The site on peptidyl-prolyl cis-trans isomerase C poses a mixed chemical problem. Greasy and aromatic side chains (leucine, methionine, valine, phenylalanine) lie among polar and charged ones (histidine, serine, glutamine, lysine). A binder has to cover the first group without stranding the second. The binder here was a nanobody, a single antibody domain that reached the site mainly through two loops, CDR2 and CDR3.

All structures and binding outcomes below are computed from modelled complexes, not measured.

Target, peptidyl-prolyl cis-trans isomerase C: MTSVNASHILVKTEKEALDILHQIVAKEITFEDAARKYSFCPSKRQGGSLGNFGKGMMVQEFEEACFSDKNKVGDVVGPIKTQFGFHLIKINSRN

Starting nanobody: QVQLVETGGGLVQPGGSLRLSCAASGFLFEDSGMGWARQVPGKGLEWVSYIFDDGSTNYQDSVKGRFTISRDNAKSTVYLQMNSLKPEDTAVYYCATGEPVGLGGRGGNSWGQGTQVTVSS

In silico complex, binder last:
Amino acid sequence: MTSVNASHILVKTEKEALDILHQIVAKEITFEDAARKYSFCPSKRQGGSLGNFGKGMMVQEFEEACFSDKNKVGDVVGPIKTQFGFHLIKINSRN
Amino acid sequence: QVQLVETGGGLVQPGGSLRLSCAASGFLFEDSGMGWARQVPGKGLEWVSYIFDDGSTNYQDSVKGRFTISRDNAKSTVYLQMNSLKPEDTAVYYCATGEPVGLGGRGGNSWGQGTQVTVSS
């Protein structure tokens, strides 16, 4: 089974997600500090960390971003829309 | 230790209503998101609804307008009011706390034992 270790930031609007992404790319804030500051999800307390998960464990749009060959380890991916809002995702490792 | 206990399931005719409850303990309820997922026999787990700590809500398209999630922080309880029930809603309904993206599978969330809802004439 293929598995991924990822972190995420969930916000309510695409504009918020893009603003945060721009700050991360400009190195004005780390991904983990941005998660602590902005994310609506409880994982914010762990810098957005979700730990390891396999296919079939997350909602489809999120899973597709995490397991896509187009997204490299270390990349910040997004914004990815789900029915919960807009995500930024950092792929920490793959097996 | 996180504990989630679902009640309120049962047998109901199509068009009927049920209200599910999930009593929570062992964590800071008011700072956590809560959700419902369901498992149809022989199929995978499907998210149903999620409520954030600020009270905002999300619903799977197939249940919008029929189901309502709500929370009572004083009682550490989340509810799912299910109206206009259809045979397709027959499933074991699970309460969860944690990440909304984890409602598509069992990764990363804490889950209750489930309560059976059967919609049948």

Residues are numbered sequentially along each chain as shown. In the starting model, the binder's CDR3 placed Glu99 near the target's His8 and Ser43, Pro100 against Cys41 and Phe84, and Val101 among Met58, Val59 and Phe62. Its CDR2 set Phe52 against the target's Leu10 and Phe40, and Asn58 against Phe84. Framework residue Trp47 covered the target's Gln83 and Phe84.

Each swap was made on the baseline, the best design so far, and was carried forward only if predicted to improve binding.

### Design 1: Pro100→Ile

Swapping Pro100→Ile in CDR3 was predicted to impair binding, so the baseline kept proline. Pro100 had rested against the target's Cys41 and Phe84. Ile100 kept both and added Leu10, while the binder's Val101 gained Leu50. At the target's Gln83, however, Trp47 lost its packing and Asp61 its hydrogen bond. Proline's rigid ring restrains the loop, and losing that restraint may have outweighed the extra greasy contact.

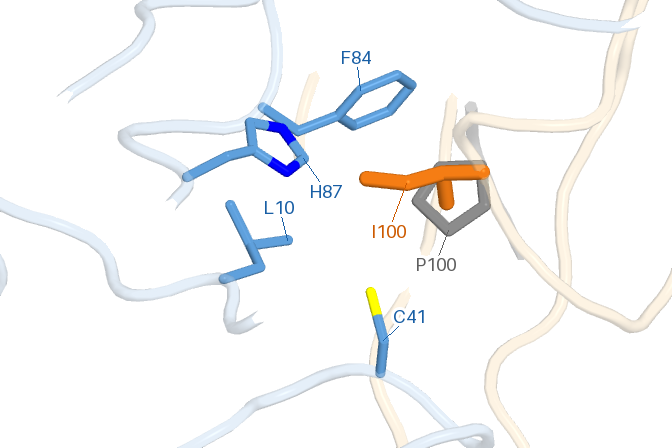
Pro100→Ile in close-up, with the old side chain in gray, the new one in orange, and the target's Leu10, Cys41, Phe84 and His87 in blue. Throughout, dashed lines are the polar contacts of just the one model drawn; some don't hold up in repeat predictions, and the text doesn't count them.

### Design 2: Glu99→Pro

With Glu99→Pro in CDR3, the design was expected to be a weaker binder, and glutamate stayed. Glu99 had hydrogen-bonded to the target's His8 and Ser43 and packed against Cys41, Ser43 and Leu50. Pro99 touched only Cys41 and Leu50. Elsewhere, Ser56 lost its hydrogen bond to Lys12, Asp61 its bond to Gln83, and Pro100 its contact with Cys41. The likely reason is that proline's side chain has neither charge nor hydrogen-bonding groups to offer this polar corner.

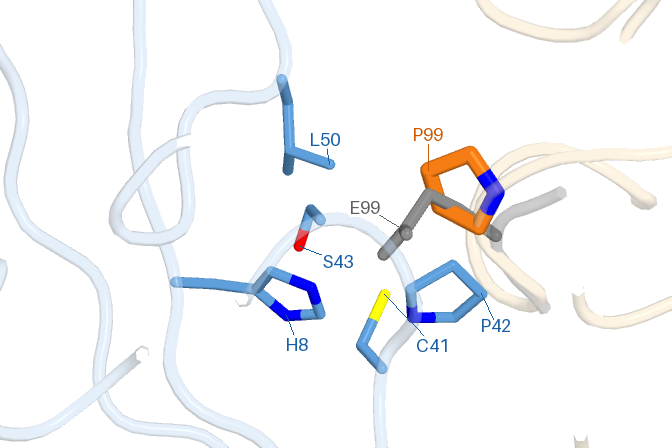
Glu99→Pro in close-up, with the target's His8, Cys41, Pro42, Ser43 and Leu50.

### Design 3: Asp53→Tyr

Predicted affinity was higher after Asp53→Tyr in CDR2, and the swap entered the baseline. Asp53 had made no steady contact with the target. Tyr53 lay against the target's Phe40, and the neighbouring Asp54 also came to rest there. Asp61 lost its hydrogen bond to Gln83, evidently a tolerable cost in the prediction. An aromatic ring probably suits the exposed face of Phe40 better than a small charged group does.

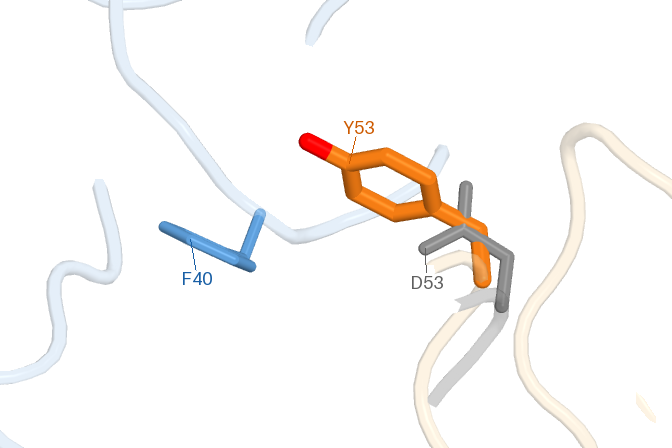
Asp53→Tyr in close-up, with the target's Phe40.

### Design 4: Phe52→Tyr

The swap Phe52→Tyr, also in CDR2, was predicted to improve binding and joined Tyr53 in the baseline. Phe52 had packed against the target's Leu10, Lys12 and Phe40. Tyr52 kept Leu10 and Phe40 but no longer packed against Lys12, and Asp54 lost its contact with Phe40. The new hydroxyl formed no listed hydrogen bond, so the contacts do not explain the gain. What the swap did preserve was the aromatic ring.

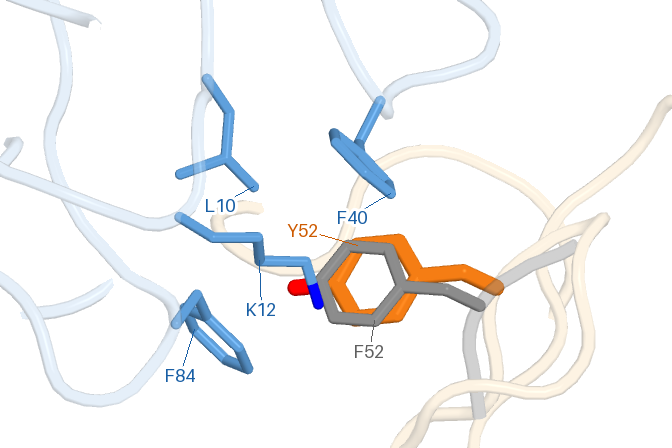
Phe52→Tyr in close-up, with the target's Leu10, Lys12, Phe40 and Phe84.

### Design 5: Gly104→Asn

Gly104→Asn in CDR3 left predicted affinity essentially unchanged, and the baseline kept glycine. Gly104 had only grazed the target's Gly56, Met57, Met58 and Val59. Asn104 packed against Val59, and Asp54 regained Phe40, but the backbone hydrogen bond between the binder's Gly105 and the target's Met57 disappeared. The new contacts and the lost bond may simply have offset each other.

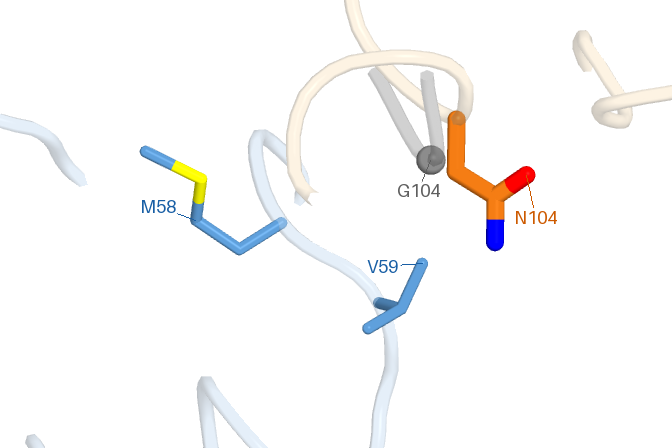
Gly104→Asn in close-up, with the target's Met58 and Val59.

### Design 6: Asn58→Tyr

Asn58→Tyr, at the end of CDR2, was predicted to impair binding severely, and asparagine stayed. Asn58 had packed against the target's Phe84; Tyr58 covered both Gln83 and Phe84. Tyr53 also gained a hydrogen bond to the target's Lys44, and Asp54 a contact with Phe40. Against this, Trp47 lost its hydrogen bond to Gln83, and Gly105 its backbone bond to Met57. The larger side chain may have crowded its surroundings, despite its own added contact.

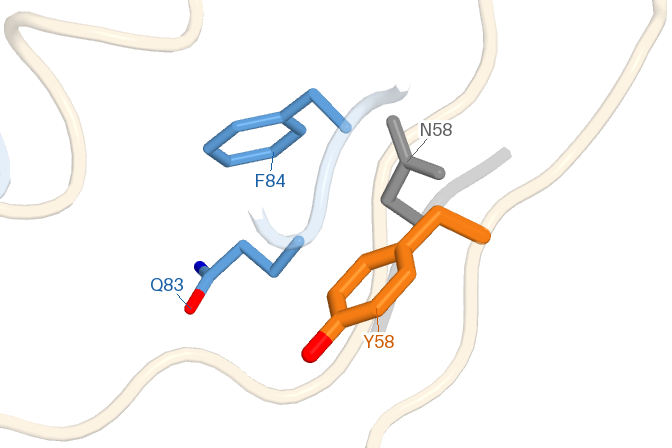
Asn58→Tyr in close-up, with the target's Gln83 and Phe84.

### Design 7: Tyr52→Val

Predicted affinity was far lower with Tyr52→Val, and the baseline held on to Tyr52. That ring had packed against the target's Leu10 and Phe40. For the valine version, the model did not settle on a reliable placement, so no new contacts can be read. Valine is smaller and lacks an aromatic ring, and probably could not fill the same space.

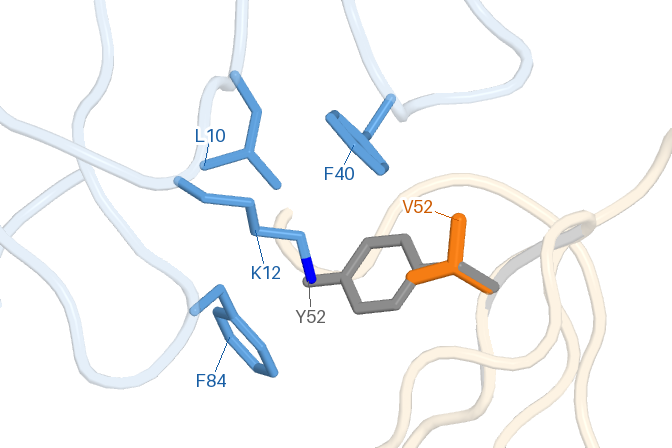
Tyr52→Val, with the variant laid onto the earlier design's pose beside the target's Leu10, Lys12, Phe40 and Phe84.

### Design 8: Gly102→Lys

Gly102→Lys in CDR3 was expected to give a weaker binder, so glycine remained. Gly102 had made only slight contact with the target's Met57 and Met58, whereas Lys102 packed against Met58. No lost contact was recorded, so the contacts do not explain the decline. One possibility is that the loop relied on glycine's small size and flexibility.

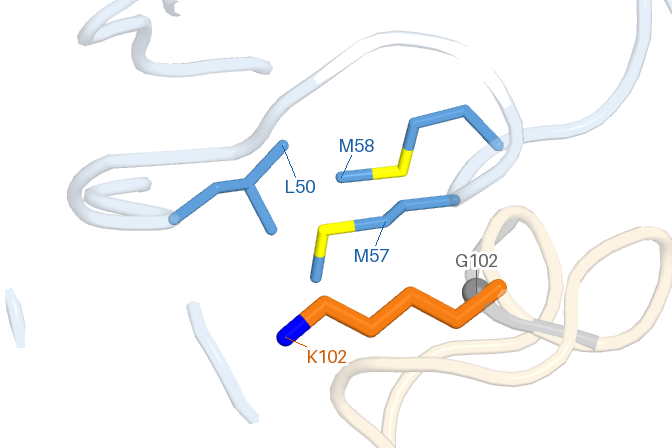
Gly102→Lys in close-up, with the target's Leu50, Met57 and Met58.

### Design 9: Pro100→Leu

Putting leucine at position 100, Pro100→Leu, was predicted to impair binding severely; proline stayed in the baseline. Leu100 kept the target's Phe84 but lost Cys41. The surroundings shifted too. Tyr50 gained packing on Phe84, and Tyr52 gained Lys12 and a hydrogen bond to the backbone of Phe84. In exchange, Tyr52 lost Leu10, Asn58 lost Phe84, and Trp47 lost its hydrogen bond to Gln83. As with isoleucine, the flexible replacement probably gave up proline's restraint on the loop.

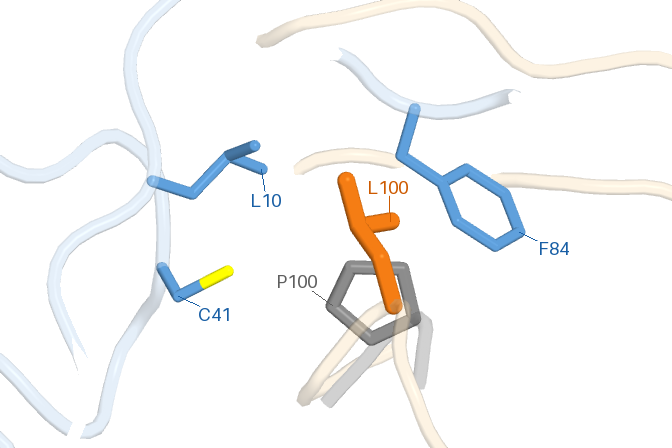
Pro100→Leu in close-up, with the target's Leu10, Cys41 and Phe84.

### Design 10: Tyr52→Trp

Tyr52→Trp was expected to be a much weaker binder, and tyrosine was retained. Trp52 still packed against the target's Leu10 and Phe40 and added Cys41. The neighbouring Tyr53, however, lost its contact with Phe40. Tryptophan is aromatic but larger, so crowding beside Tyr53 is a plausible cause.

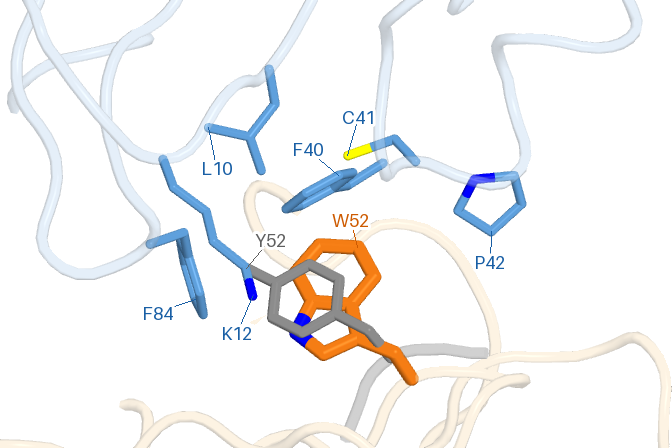
Tyr52→Trp in close-up, with the target's Leu10, Lys12, Phe40, Cys41, Pro42 and Phe84.

### Design 11: Asn58→Ile

For Asn58→Ile, predicted affinity was far lower, and the baseline again kept asparagine. Ile58 still packed against the target's Phe84. Tyr52 even gained a hydrogen bond to the backbone of Phe84, and Glu99 a contact with Cys41. Nothing in these contacts accounts for so large a drop. Isoleucine does remove a polar side chain, which may matter next to Gln83.

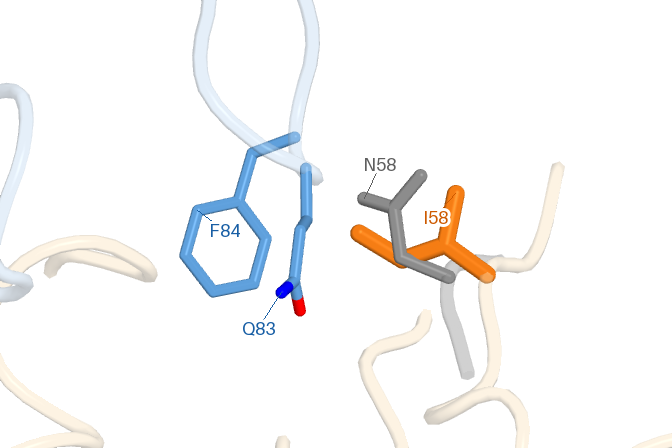
Asn58→Ile in close-up, with the target's Gln83 and Phe84.

### Design 12: Gly104→Trp

Gly104→Trp was predicted to impair binding severely, and glycine stayed. Despite its size, Trp104 made only fleeting contact with the target's Gly56. Trp47 lost both its packing and its hydrogen bond at Gln83, and Tyr52 moved off Leu10. Gains by Tyr50 on Phe84, and by Tyr52 on Lys12 and the backbone of Phe84, did not compensate. The large ring was probably too bulky for this spot, where asparagine had been tolerated.

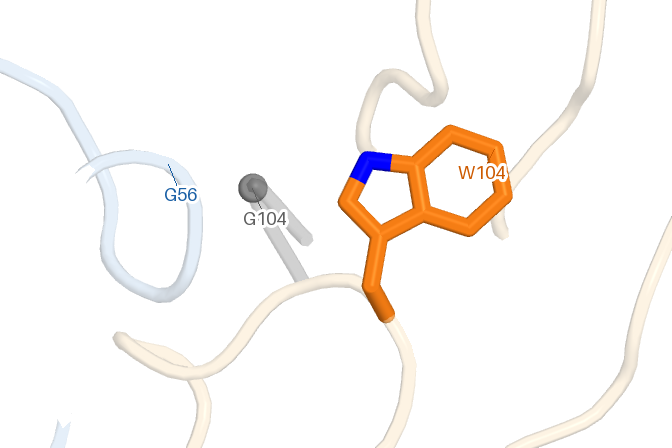
Gly104→Trp, with the old binder laid onto the new pose beside the target's Gly56.

### Design 13: Pro100→Ser

With Pro100→Ser, the design was expected to bind far more weakly, and the baseline was unchanged. Pro100 had packed against the target's Cys41 and Phe84; the serine version gave no dependable placement from which to read contacts. Serine is small and polar and lacks proline's ring, so it probably supplied neither the greasy surface nor the restraint.

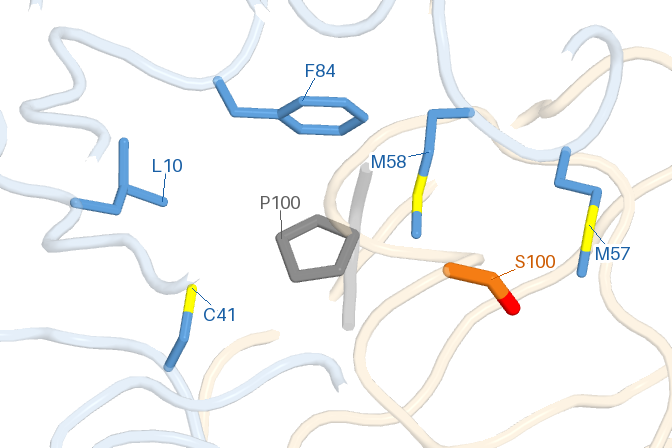
Pro100→Ser, with the variant laid onto the earlier design's pose beside the target's Leu10, Cys41, Met57, Met58 and Phe84.

### Design 14: Asn58→Ser

Asn58→Ser was predicted to impair binding, and asparagine was kept. Asn58 had packed against the target's Phe84, while Ser58 only skimmed Gln83 and Phe84. Serine is polar, like asparagine, but its side chain is probably too short to keep that packing.

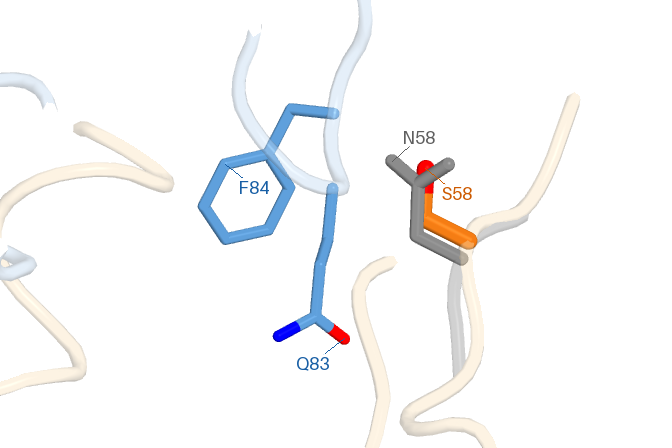
Asn58→Ser in close-up, with the target's Gln83 and Phe84.

### Design 15: Glu99→Asp

Predicted affinity was higher with Glu99→Asp, and Asp99 was carried into the baseline. Glu99 had hydrogen-bonded to the target's His8 and to Ser43, including its backbone, while packing against Ser43 and Leu50. Asp99 kept all of these and added Cys41, and Val101 gained His8. The shorter acid kept the negative charge and may simply have fitted this corner more closely.

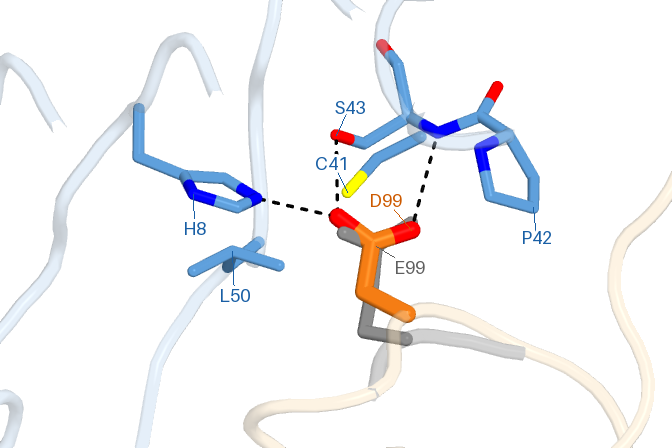
Glu99→Asp in close-up, with the target's His8, Cys41, Pro42, Ser43 and Leu50.

### Design 16: Tyr50→Leu

Tyr50→Leu in CDR2 was expected to be a much weaker binder, so tyrosine stayed. Tyr50 had touched the target's Pro42 and Phe84 only lightly, and the leucine version yielded no trustworthy placement. Such light contacts do not explain a loss this large, though leucine does lack tyrosine's aromatic ring and hydroxyl.

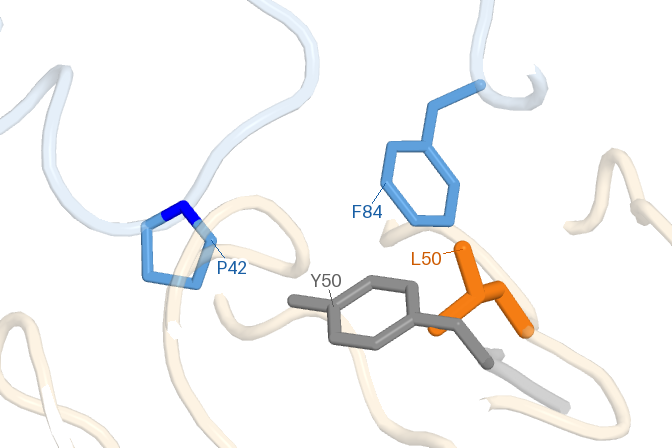
Tyr50→Leu in close-up, with the target's Pro42 and Phe84.

### Design 17: Gly102→Leu

Gly102→Leu was predicted to impair binding, and the baseline kept glycine. Leu102 packed against the target's Met58, where Gly102 had made only slight contact with Met57 and Met58. As with lysine, the added contact did not help, and the contacts do not show why. Both results would fit a loop that needs glycine's small size or flexibility.

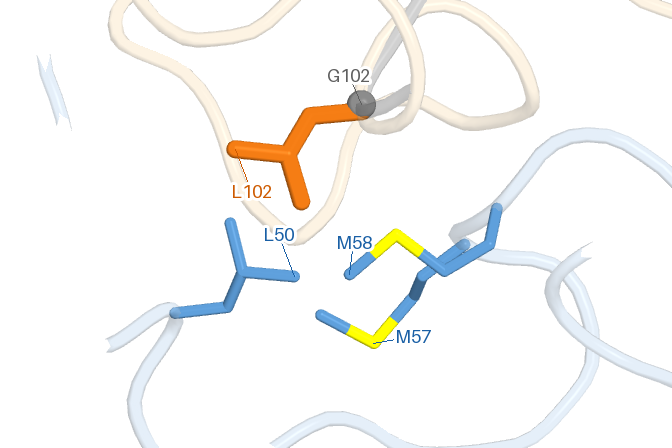
Gly102→Leu in close-up, with the target's Leu50, Met57 and Met58.

### The final baseline

The best design carried Phe52→Tyr + Asp53→Tyr + Glu99→Asp and was expected to be a far stronger binder than the starting nanobody.

Final nanobody: QVQLVETGGGLVQPGGSLRLSCAASGFLFEDSGMGWARQVPGKGLEWVSYIYYDGSTNYQDSVKGRFTISRDNAKSTVYLQMNSLKPEDTAVYYCATGDPVGLGGRGGNSWGQGTQVTVSS

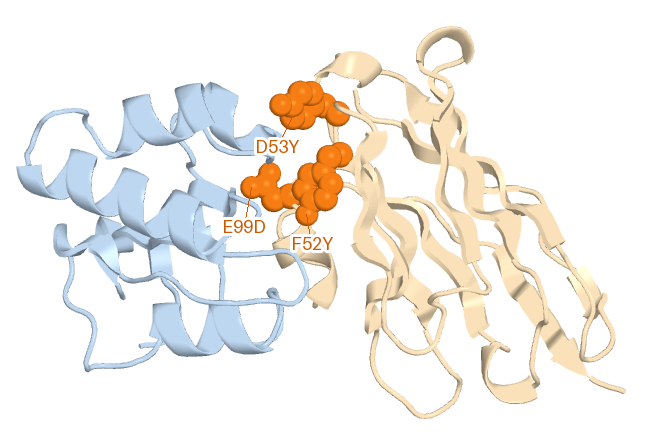
The whole final complex, with the target in pale blue, the binder in pale orange, and the side chains that differ from the start shown as orange spheres.

### What this target wants from a binder

The predictions favor a short acid at binder position 99, facing the target's His8 and Ser43. Aspartate was preferred to glutamate, and proline, which cannot make those side-chain hydrogen bonds, was disfavored.

Next to it, they favor proline at 100, against Cys41 and Phe84. Isoleucine, leucine and serine all fared worse, so greasiness alone does not seem to be enough.

In CDR2, they favor tyrosine at 52, over Leu10 and Phe40. Phenylalanine was weaker, and valine and tryptophan much weaker, which points to an aromatic ring of limited size. Tyrosine at 53 adds cover on Phe40, and was preferred to aspartate, the only alternative tried.

Asparagine at 58 suits the edge near Gln83 and Phe84. Tyrosine, isoleucine and serine all lost predicted affinity, consistent with a need for both moderate size and polarity. Tyrosine at 50 was preferred to leucine, for reasons the contacts leave open.

Glycine is the safer choice at 102, where both larger side chains were disfavored despite touching Met58. At 104, asparagine was neutral and tryptophan strongly disfavored, so great bulk is best avoided there.

Trp47, Val101 and Gly105 also contact the target in the final model, through Gln83 and Phe84, the Val59 region, and the backbone of Met57 respectively. None of the three was varied, so their importance is inferred only from the modelled contacts.